Researcher: The target is a Nitrososphaerota methylase involved in ubiquinone/menaquinone biosynthesis, possibly just one domain of it, and the binder is a 91-residue minibinder.

Target sequence: MLVQHKEGHATARKFFNSYTAPSYDLVVRTTTFGRDAAWKRRILAEIGVRKKVLDLACGTGILAAMVDTKVNRRVTGLDLTFEYLQVARKKMSLASVQATAEAIPYRDGAFDAIVSSYLAKYVDARALAGECWRVLAPGGVAVFHDFTCPENLAMYGLWKLYFAILRIAGVFARSWKEVFCDLDRVICDSCWTDKLVEALQERGFSDIECKRYTLGTAGMVVARKP

Starting binder: SSDDDLIIIRLWPPDGDPDKPIVRTVGPPVDEDETVEIIFDMVEWLFKMPKFIIIVKKGGEVIAEITASNTDDIEEVKEKVEEAIEKLFED

In silico complex, binder last:
Amino acid sequence: MLVQHKEGHATARKFFNSYTAPSYDLVVRTTTFGRDAAWKRRILAEIGVRKKVLDLACGTGILAAMVDTKVNRRVTGLDLTFEYLQVARKKMSLASVQATAEAIPYRDGAFDAIVSSYLAKYVDARALAGECWRVLAPGGVAVFHDFTCPENLAMYGLWKLYFAILRIAGVFARSWKEVFCDLDRVICDSCWTDKLVEALQERGFSDIECKRYTLGTAGMVVARKP
Amino acid sequence: SSDDDLIIIRLWPPDGDPDKPIVRTVGPPVDEDETVEIIFDMVEWLFKMPKFIIIVKKGGEVIAEITASNTDDIEEVKEKVEEAIEKLFED
């Protein structure tokens, strides 16, 4: 039986659709002040020499495009939103499948590494950890990156001010209005790092690390399948 | 290959609605050997399903349609899929 995370999936469909897909790369780059690329480089540093890589929630293919194929690597994309896969296909050749990360349509042990950016806040952590465990080969690594809610009070205040500015920008960038109005709440309510670390531990992952970047506005969870 | 080259998978999970198959779309293939490896990994998973159909499109036209179930010989299904992928990569 396939398990779905209703609230997270409804939010993801609201944010990732035919209206946001064409401008996604530009909006992500500008609203993160270029930090998106830097965070993605940190994701890729964690996979070492692993060859069979799954990009969960690959979207328009930004992270997948950064995978260095000169080391004889293969990257497979997975995303729930077909319109985002269409954008990826226009700018790169990426083997991709439309599916949920909670029901990955591949055999046990098919991948050496799983990478993901901007997924974890939308999905059931236990279902995600279970499917990632199932499809990873022994010795494989899973790396998850997403926005985090700053814990420092002063930084949180500045962060909320930034989102107030984005809400104003949403008047002019209407395709992004719902994202700019709701994203800060979605990030802070998700508690995704704690939930995912707990789920990965319960499933049996080892060497679990949680790192914060850019003054606590982004985080990364890394885990290894023994 | 082009935007119109696709592999479409319809599947019927156990305990699912027999009138509402789940549809998965595999994006344009890049390399024949990689595509075969990827699809074989999917076929291994698909054999958990009572029924599935793999549809291969080249230039928007269906060039193969492989109907299978979890009671079939998986190696025969893989052979049919490999042949369809070979046709997809023919010039």
């Amino acid at each position: 039986m396939l398990v779905q995370h209703k609230e997270g999936h409804a939010t993801a469909r609201k944010f990732f659709n035919s209206y946001t897909a064409p401008s996604y790369d530009l909006v992500v780059r500008t609203t993160t002040f270029g930090r998106d690329a830097a965070w993605k480089r940190r994701i890729l540093a964690e996979i070492g020499v692993r060859k069979k890589v799954l990009d969960l929630a690959c979207g328009t293919g930004i992270l997948a495009a950064m995978v260095d194929t000169k080391v004889n690597r293969r990257v497979t994309g997975l995303d729930l939103t077909f319109e985002y896969l269409q954008v990826a296909r226009k700018k790169m050749s990426l083997a991709s499948v439309q599916a949920t990360a909670e029901a990955i349509p591949y055999r046990d042990g098919a991948f050496d590494a799983i990478v993901s950016s901007y997924l974890a806040k939308y999905v059931d952590a236990r279902a995600l950890a279970g499917e990632c465990w199932r499809v990873l080969a022994p010795g494989g690594v899973a790396v998850f990156h997403d926005f985090t809610c700053p814990e420092n009070l002063a930084m949180y205040g500045l962060w909320k001010l930034y989102f107030a500015i984005l809400r104003i920008a949403g008047v002019f960038a209407r395709s992004w209005k719902e994202v700019f109005c709701d994203l800060d709440r979605v990030i802070c309510d998700s508690c995704w790092t704690d939930k995912l670390v707990e789920a990965l531990q319960e499933r049996g992952f080892s060497d679990i690390e949680c790192k914060r970047y850019t003054l606590g506005t982004a985080g990364m969870v890394v885990a290894r399948k023994p | 290959s082009s935007d119109d080259d696709l592999i479409i998978i319809r599947l019927w999970p156990p305990d699912g609605d027999p009138d509402k198959p789940i549809v998965r779309t595999v994006g344009p293939p890049v390399d024949e050997d990689e595509t075969v490896e990827i699809i074989f990994d999917m076929v291994e998973w698909l054999f958990k399903m009572p029924k599935f159909i793999i549809i291969v499109k080249k230039g928007g036209e269906v060039i193969a349609e492989i109907t299978a179930s979890n009671t079939d010989d998986i190696e025969e299904v893989k052979e049919k899929v490999e042949e369809a992928i070979e046709k997809l990569f023919e010039d």

Where do they meet?

Modeller: The site includes the target's strand S96 to Q98, a helix bearing F82 and R89, and a loop with P105, Y106 and R107. Every structure and binding effect described here is computed, not measured.

The binder's second strand pairs with the target strand through the backbones of T25 and G27. Its first helix lays I38, M42 and W45 against target P105 and Y106, while its E37 forms salt bridges with target K52 and R74, and its D41 with target R107. Each variant is compared with the reference, the best design so far.

Researcher: What does I22V do?

Modeller: It is predicted to bind about as well as the reference and is not kept. This second-strand position makes no lasting contact with the target as either isoleucine or valine, so trimming one carbon has little to disturb.

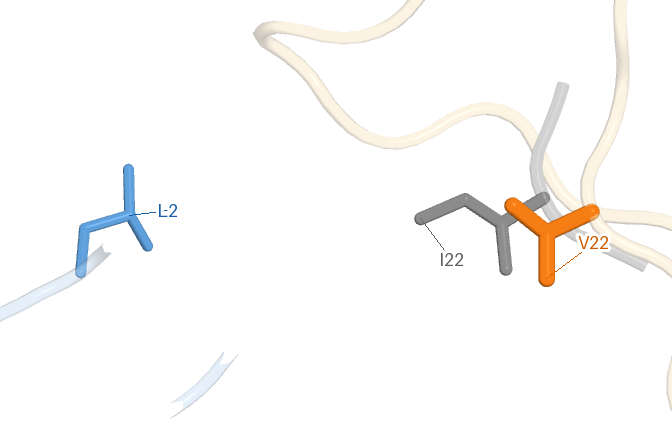
I22V near target L2, with the old side chain gray, the new one orange and target residues blue, as in all close-ups. Here and below, any dashes link polar atoms that lie close in one sampled model; a bond that most other predictions lack is treated as absent in the text.

Researcher: And L6I, in the first strand?

Modeller: It performs much the same in silico, so leucine stays. Both isomers only graze target R89. Binder G27 gains a backbone hydrogen bond to that arginine and binder D41 meets target Y106, without evident benefit.

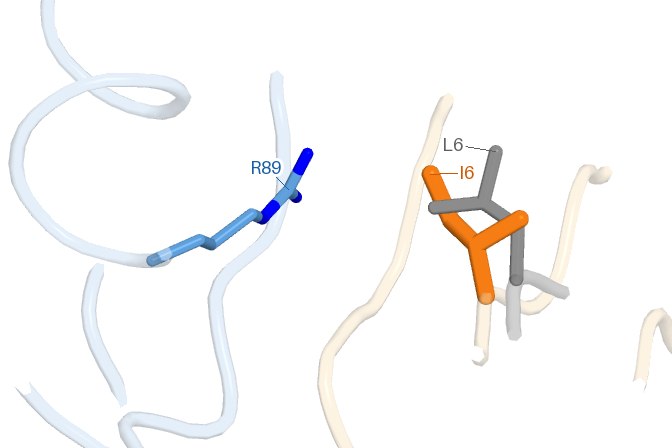
L6I beside target R89.

Researcher: How does W45M, in the first helix, fare?

Modeller: It is predicted to bind far worse. Tryptophan rests against target P105 and Y106 and donates a hydrogen bond to the backbone of target I104. With methionine, the binder has no reliable placement. A flexible chain probably cannot replace the broad ring on this patch.

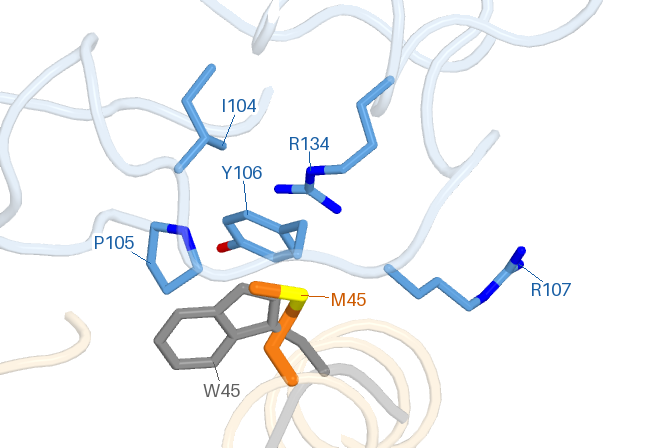
W45M with target I104, P105 and Y106.

Researcher: What about its neighbour, with E44F?

Modeller: That variant underperforms in silico. Both side chains lie against target R107, but only glutamate complements its positive charge. Losing that attraction may be the cost, and added contacts with target S96 and Y106 do not offset it.

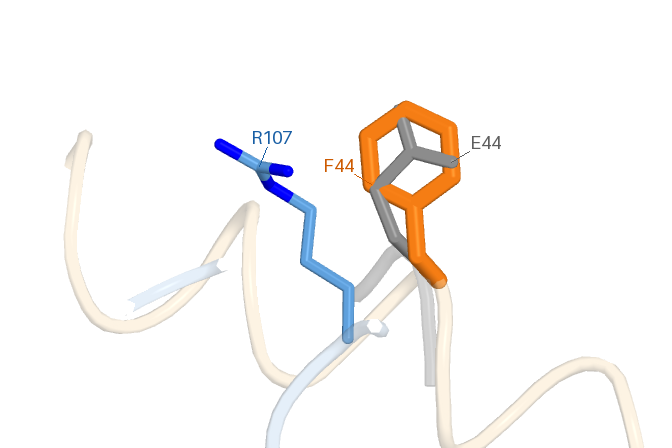
E44F next to target R107.

Researcher: Suppose T25F comes with W45L.

Modeller: The pair underperforms by a wide margin in silico, and its docking is uncertain. In the reference, binder T25 touches target F82 and pairs with target Q98. Phenylalanine could crowd that spot, and leucine lacks tryptophan's flat face, but the two effects cannot be separated.

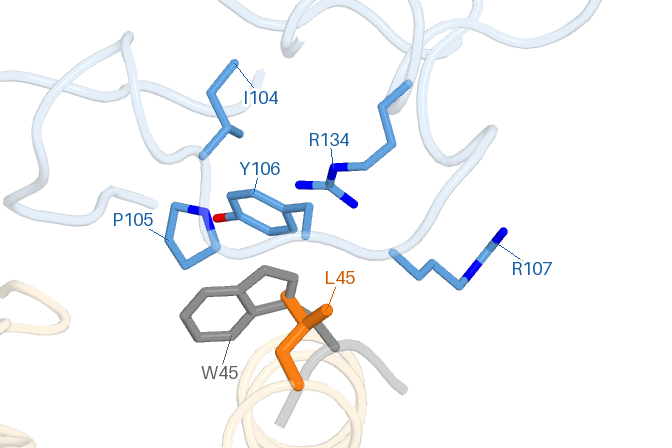
W45L with target I104, P105 and Y106.

Researcher: What happens with D3Y and D41V?

Modeller: Predicted binding is far worse, with no convincing arrangement of the complex. Binder D3, in a loop, only brushes target R89, whereas binder D41 holds target R107 by both a salt bridge and a backbone hydrogen bond. Valine removes that charge and suits helices poorly, making it the likelier cause, though this is an inference.

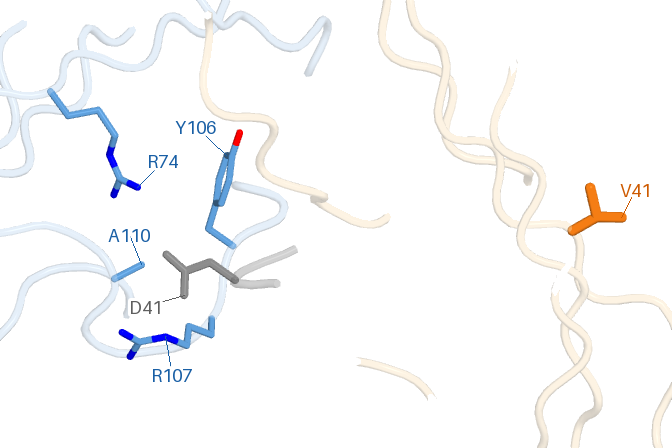
D41V, laid onto the earlier design's pose, with target Y106, R107 and A110.

Researcher: And I38L together with E44H?

Modeller: This variant is predicted to bind worse. Binder I38 reaches both R74 and Y106 on the target, while leucine keeps only Y106. Histidine still lies against target R107 but, like phenylalanine, offers it no negative charge. Either helix edit could be responsible.

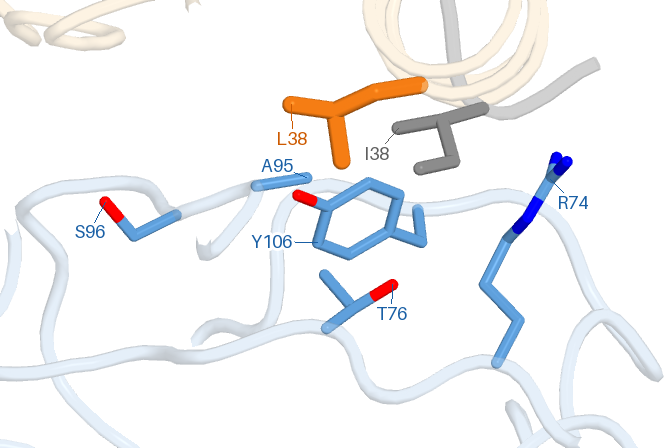
I38L with target R74 and Y106.

Researcher: How about L6K and M42H?

Modeller: They underperform badly in silico, leaving the binder's position unresolved. Binder M42 provides a pliable nonpolar surface for target P105 and Y106, which the stiffer, more polar histidine may not match. The new lysine could also be repelled by target R89.

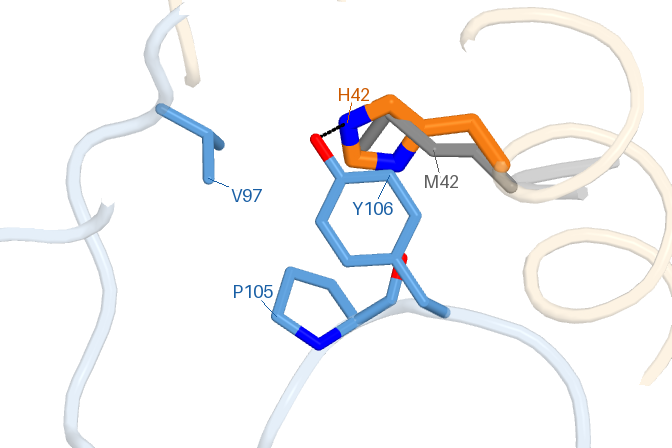
M42H with target V97, P105 and Y106.

Researcher: What comes of M42N with W45Y?

Modeller: The variant is predicted to bind far worse and has no dependable bound structure. Both binder residues covering target P105 and Y106 change at once: asparagine is short and polar, and tyrosine has a smaller ring than tryptophan. This pair alone cannot show which matters more.

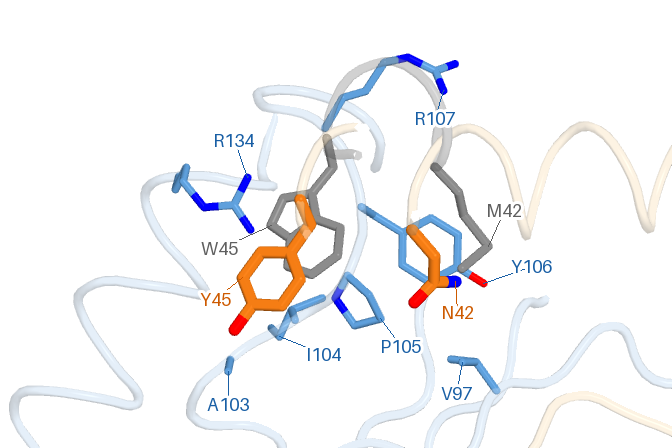
W45Y and M42N around target P105 and Y106.

Researcher: And I38F with W45K?

Modeller: In silico it underperforms severely, and no trustworthy contacts emerge. Phenylalanine adds bulk beside target R74 and Y106. Lysine replaces an aromatic face with a positive charge near target R107 and R134. Crowding and repulsion are both plausible.

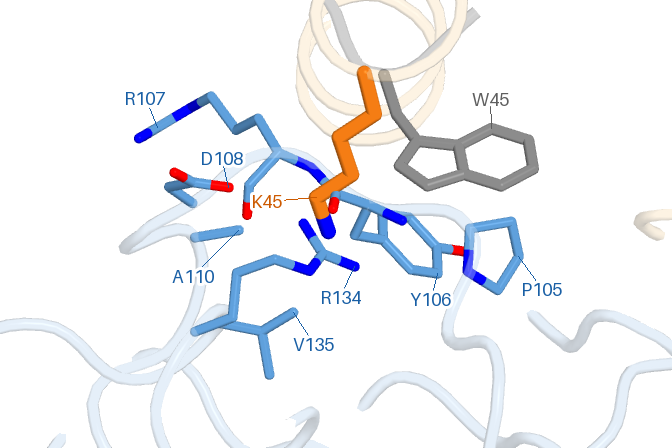
W45K, laid onto the earlier design's pose, with target P105, Y106, R107 and R134.

Researcher: What do E37M and D41N do?

Modeller: Together they are predicted to bind far worse, with the docking left in doubt. The original acids form salt bridges with target K52, R74 and R107, and neither replacement is charged. Asparagine roughly preserves aspartate's shape, so the result suggests this basic patch needs negative partners.

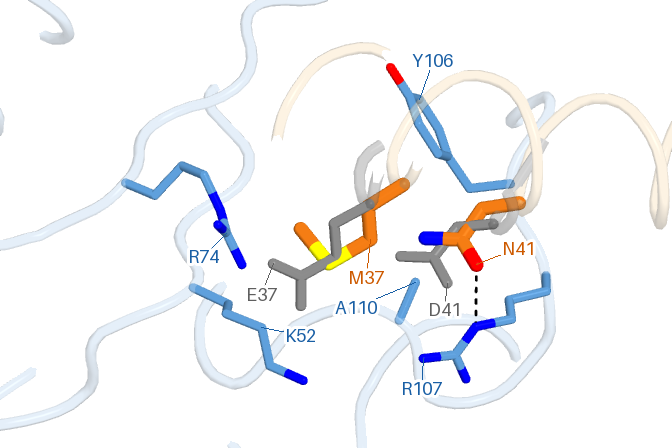
D41N and E37M with target K52, R74 and R107.

Researcher: How does T25L fare alongside W45K?

Modeller: It underperforms in silico, though less steeply than the other W45K variant. Leucine puts more nonpolar bulk near target F82, while lysine again removes the ring from target P105 and Y106. The complex is too uncertain for contacts to explain the smaller loss.

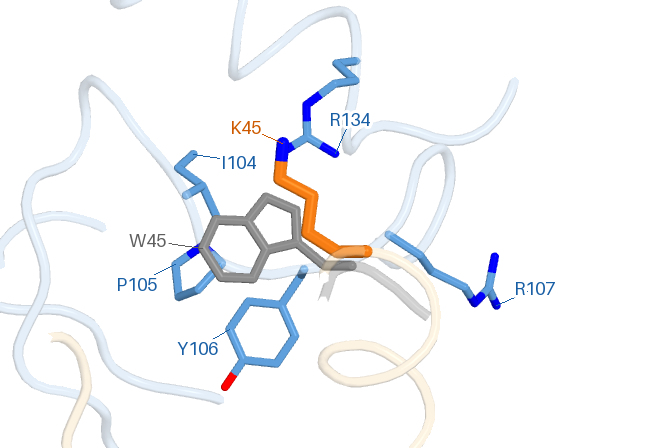
W45K with target P105, Y106 and R134.

Researcher: What about E37K plus M42Q?

Modeller: Binding is predicted to be much worse, and the binder finds no clear seat. Lysine reverses a charge that paired with target K52 and R74, and glutamine brings a polar amide to target P105 and Y106. Either could hurt. The starting design is still the reference.

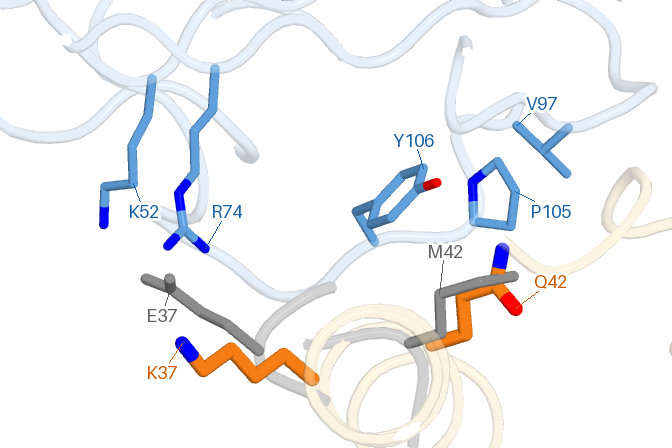
M42Q and E37K with target K52, R74, P105 and Y106.

Researcher: And R24L with I38N?

Modeller: This variant far outperforms the reference in silico and replaces it, so both edits carry forward. On the second strand, binder R24 lay against target V97 and A99, while leucine touches A99 and P105, a reasonable nonpolar match. On the helix, binder N38 gives up target R74, keeps Y106 and adds A95. It also hydrogen bonds to target Y106 and the S96 backbone, which isoleucine's side chain cannot do.

The binder shifts, bringing its L6 and P28 onto target F82, while its E34 and D41 lose some packing. The new polar bonds may help set this position, but neither edit can take sole credit.

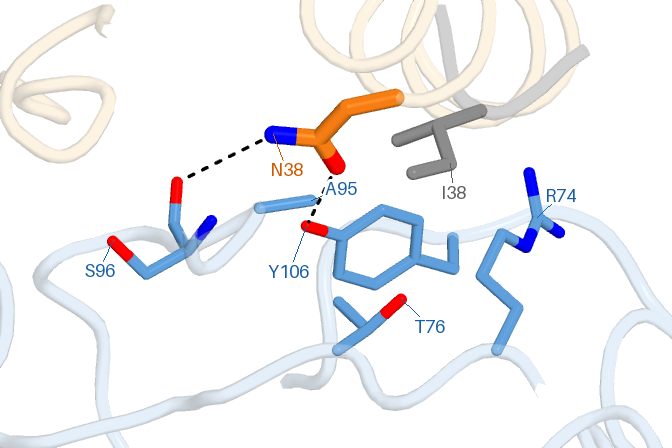
I38N with target R74, A95, S96 and Y106.

Researcher: What does W45Y do on this reference?

Modeller: Predicted binding is essentially unchanged, and tryptophan stays. Tyrosine keeps the packing against target P105 and Y106 and also reaches R134. Tryptophan no longer hydrogen bonds to target I104 here, so an aromatic face seems sufficient. That casts suspicion on M42N in the earlier pair, although the background differs.

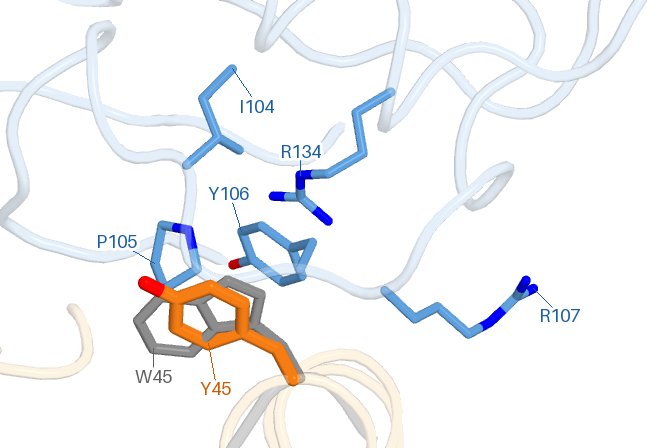
W45Y with target P105, Y106 and R134.

Researcher: How about V30T, in the loop before the first helix?

Modeller: It comes out level in silico and is not carried forward. Threonine retains valine's contact with target R89 and adds packing and a hydrogen bond with target S93. Meanwhile binder M42 loses touch with target P105, so gain and loss may cancel.

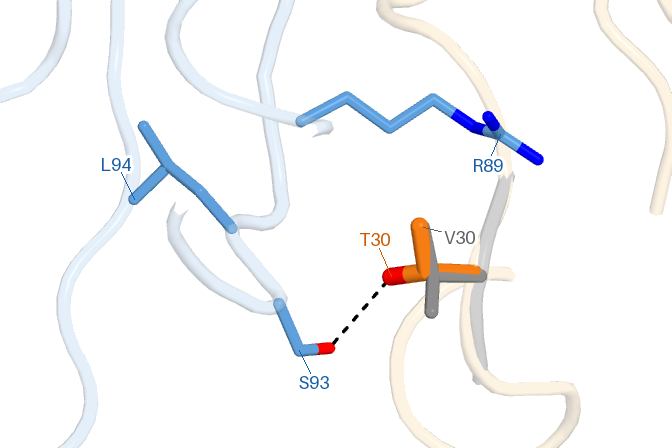
V30T with target R89, S93 and L94.

Researcher: What happens with T25S and N38I?

Modeller: The variant is predicted to bind far worse. Serine keeps the backbone pairing with target Q98 but loses threonine's additional hydrogen bond and its packing against target F82 and Q98. Isoleucine touches only target Y106, without asparagine's hydrogen bonds. The binder shifts, and its L6 and P28 leave target F82. This fits an important role for binder N38, without isolating it.

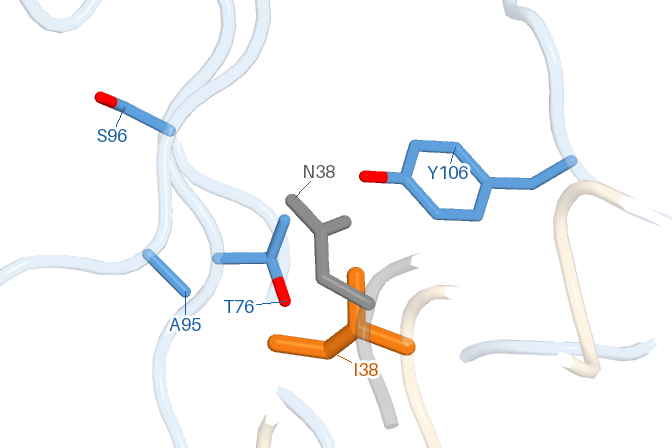
N38I with target T76, A95, S96 and Y106.

Researcher: And G27L, on the second strand?

Modeller: It outperforms the reference in silico and is kept. Glycine offered only backbone pairing with target S96. Leucine preserves that and extends a side chain onto F82, L85 and R89 of the target helix, and covering this surface probably explains the gain. Binder D3 and D5 also pick up backbone hydrogen bonds to target R89, although binder P28 leaves target F82 and L85, and binder T25 loses one hydrogen bond to target Q98.

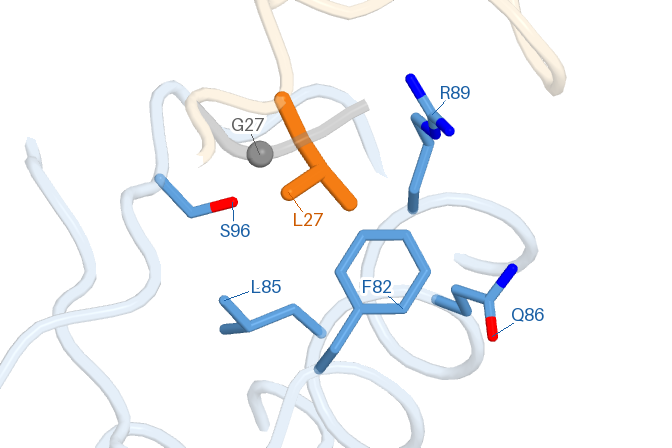
G27L with target F82, L85, R89 and S96.

Researcher: Which design is best overall?

Modeller: The one carrying R24L, G27L and I38N. It is predicted to bind far better than the start, with a confidently modelled interface.

Its sequence: SSDDDLIIIRLWPPDGDPDKPIVLTVLPPVDEDETVENIFDMVEWLFKMPKFIIIVKKGGEVIAEITASNTDDIEEVKEKVEEAIEKLFED

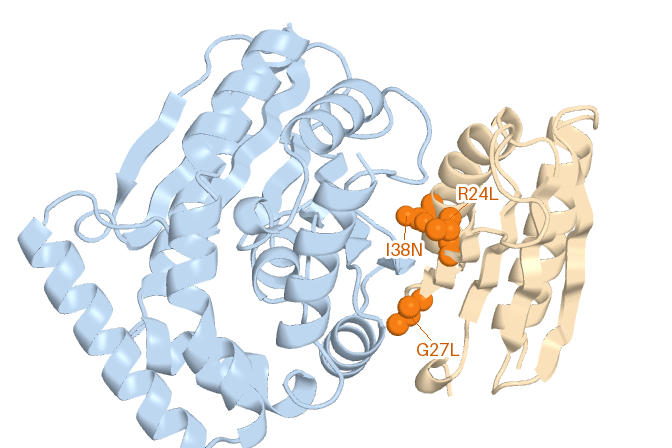
The whole final complex, with the target pale blue, the binder pale orange and the side chains changed by R24L, G27L and I38N as orange spheres.

Researcher: So what does this target want from a binder?

Modeller: The predictions favor a strand that pairs with target S96 and Q98 and carries side chains that cover the surface alongside: binder L27 on the target helix, T25 by target F82 and L24 by target P105. On the binder helix they favor asparagine at 38, hydrogen bonded to target T76 and Y106 in the final design, though support for positions 24, 25 and 38 comes only from paired edits.

Target P105 and Y106 appear best served by nonpolar methionine at binder position 42 and an aromatic ring at 45. Acids at binder positions 37, 41 and 44 suit the target's K52, R74 and R107, while positions 6, 22 and 30 tolerate conservative edits. The predictions argue against neutralizing or reversing those acids, making position 42 polar, or giving up the ring at 45.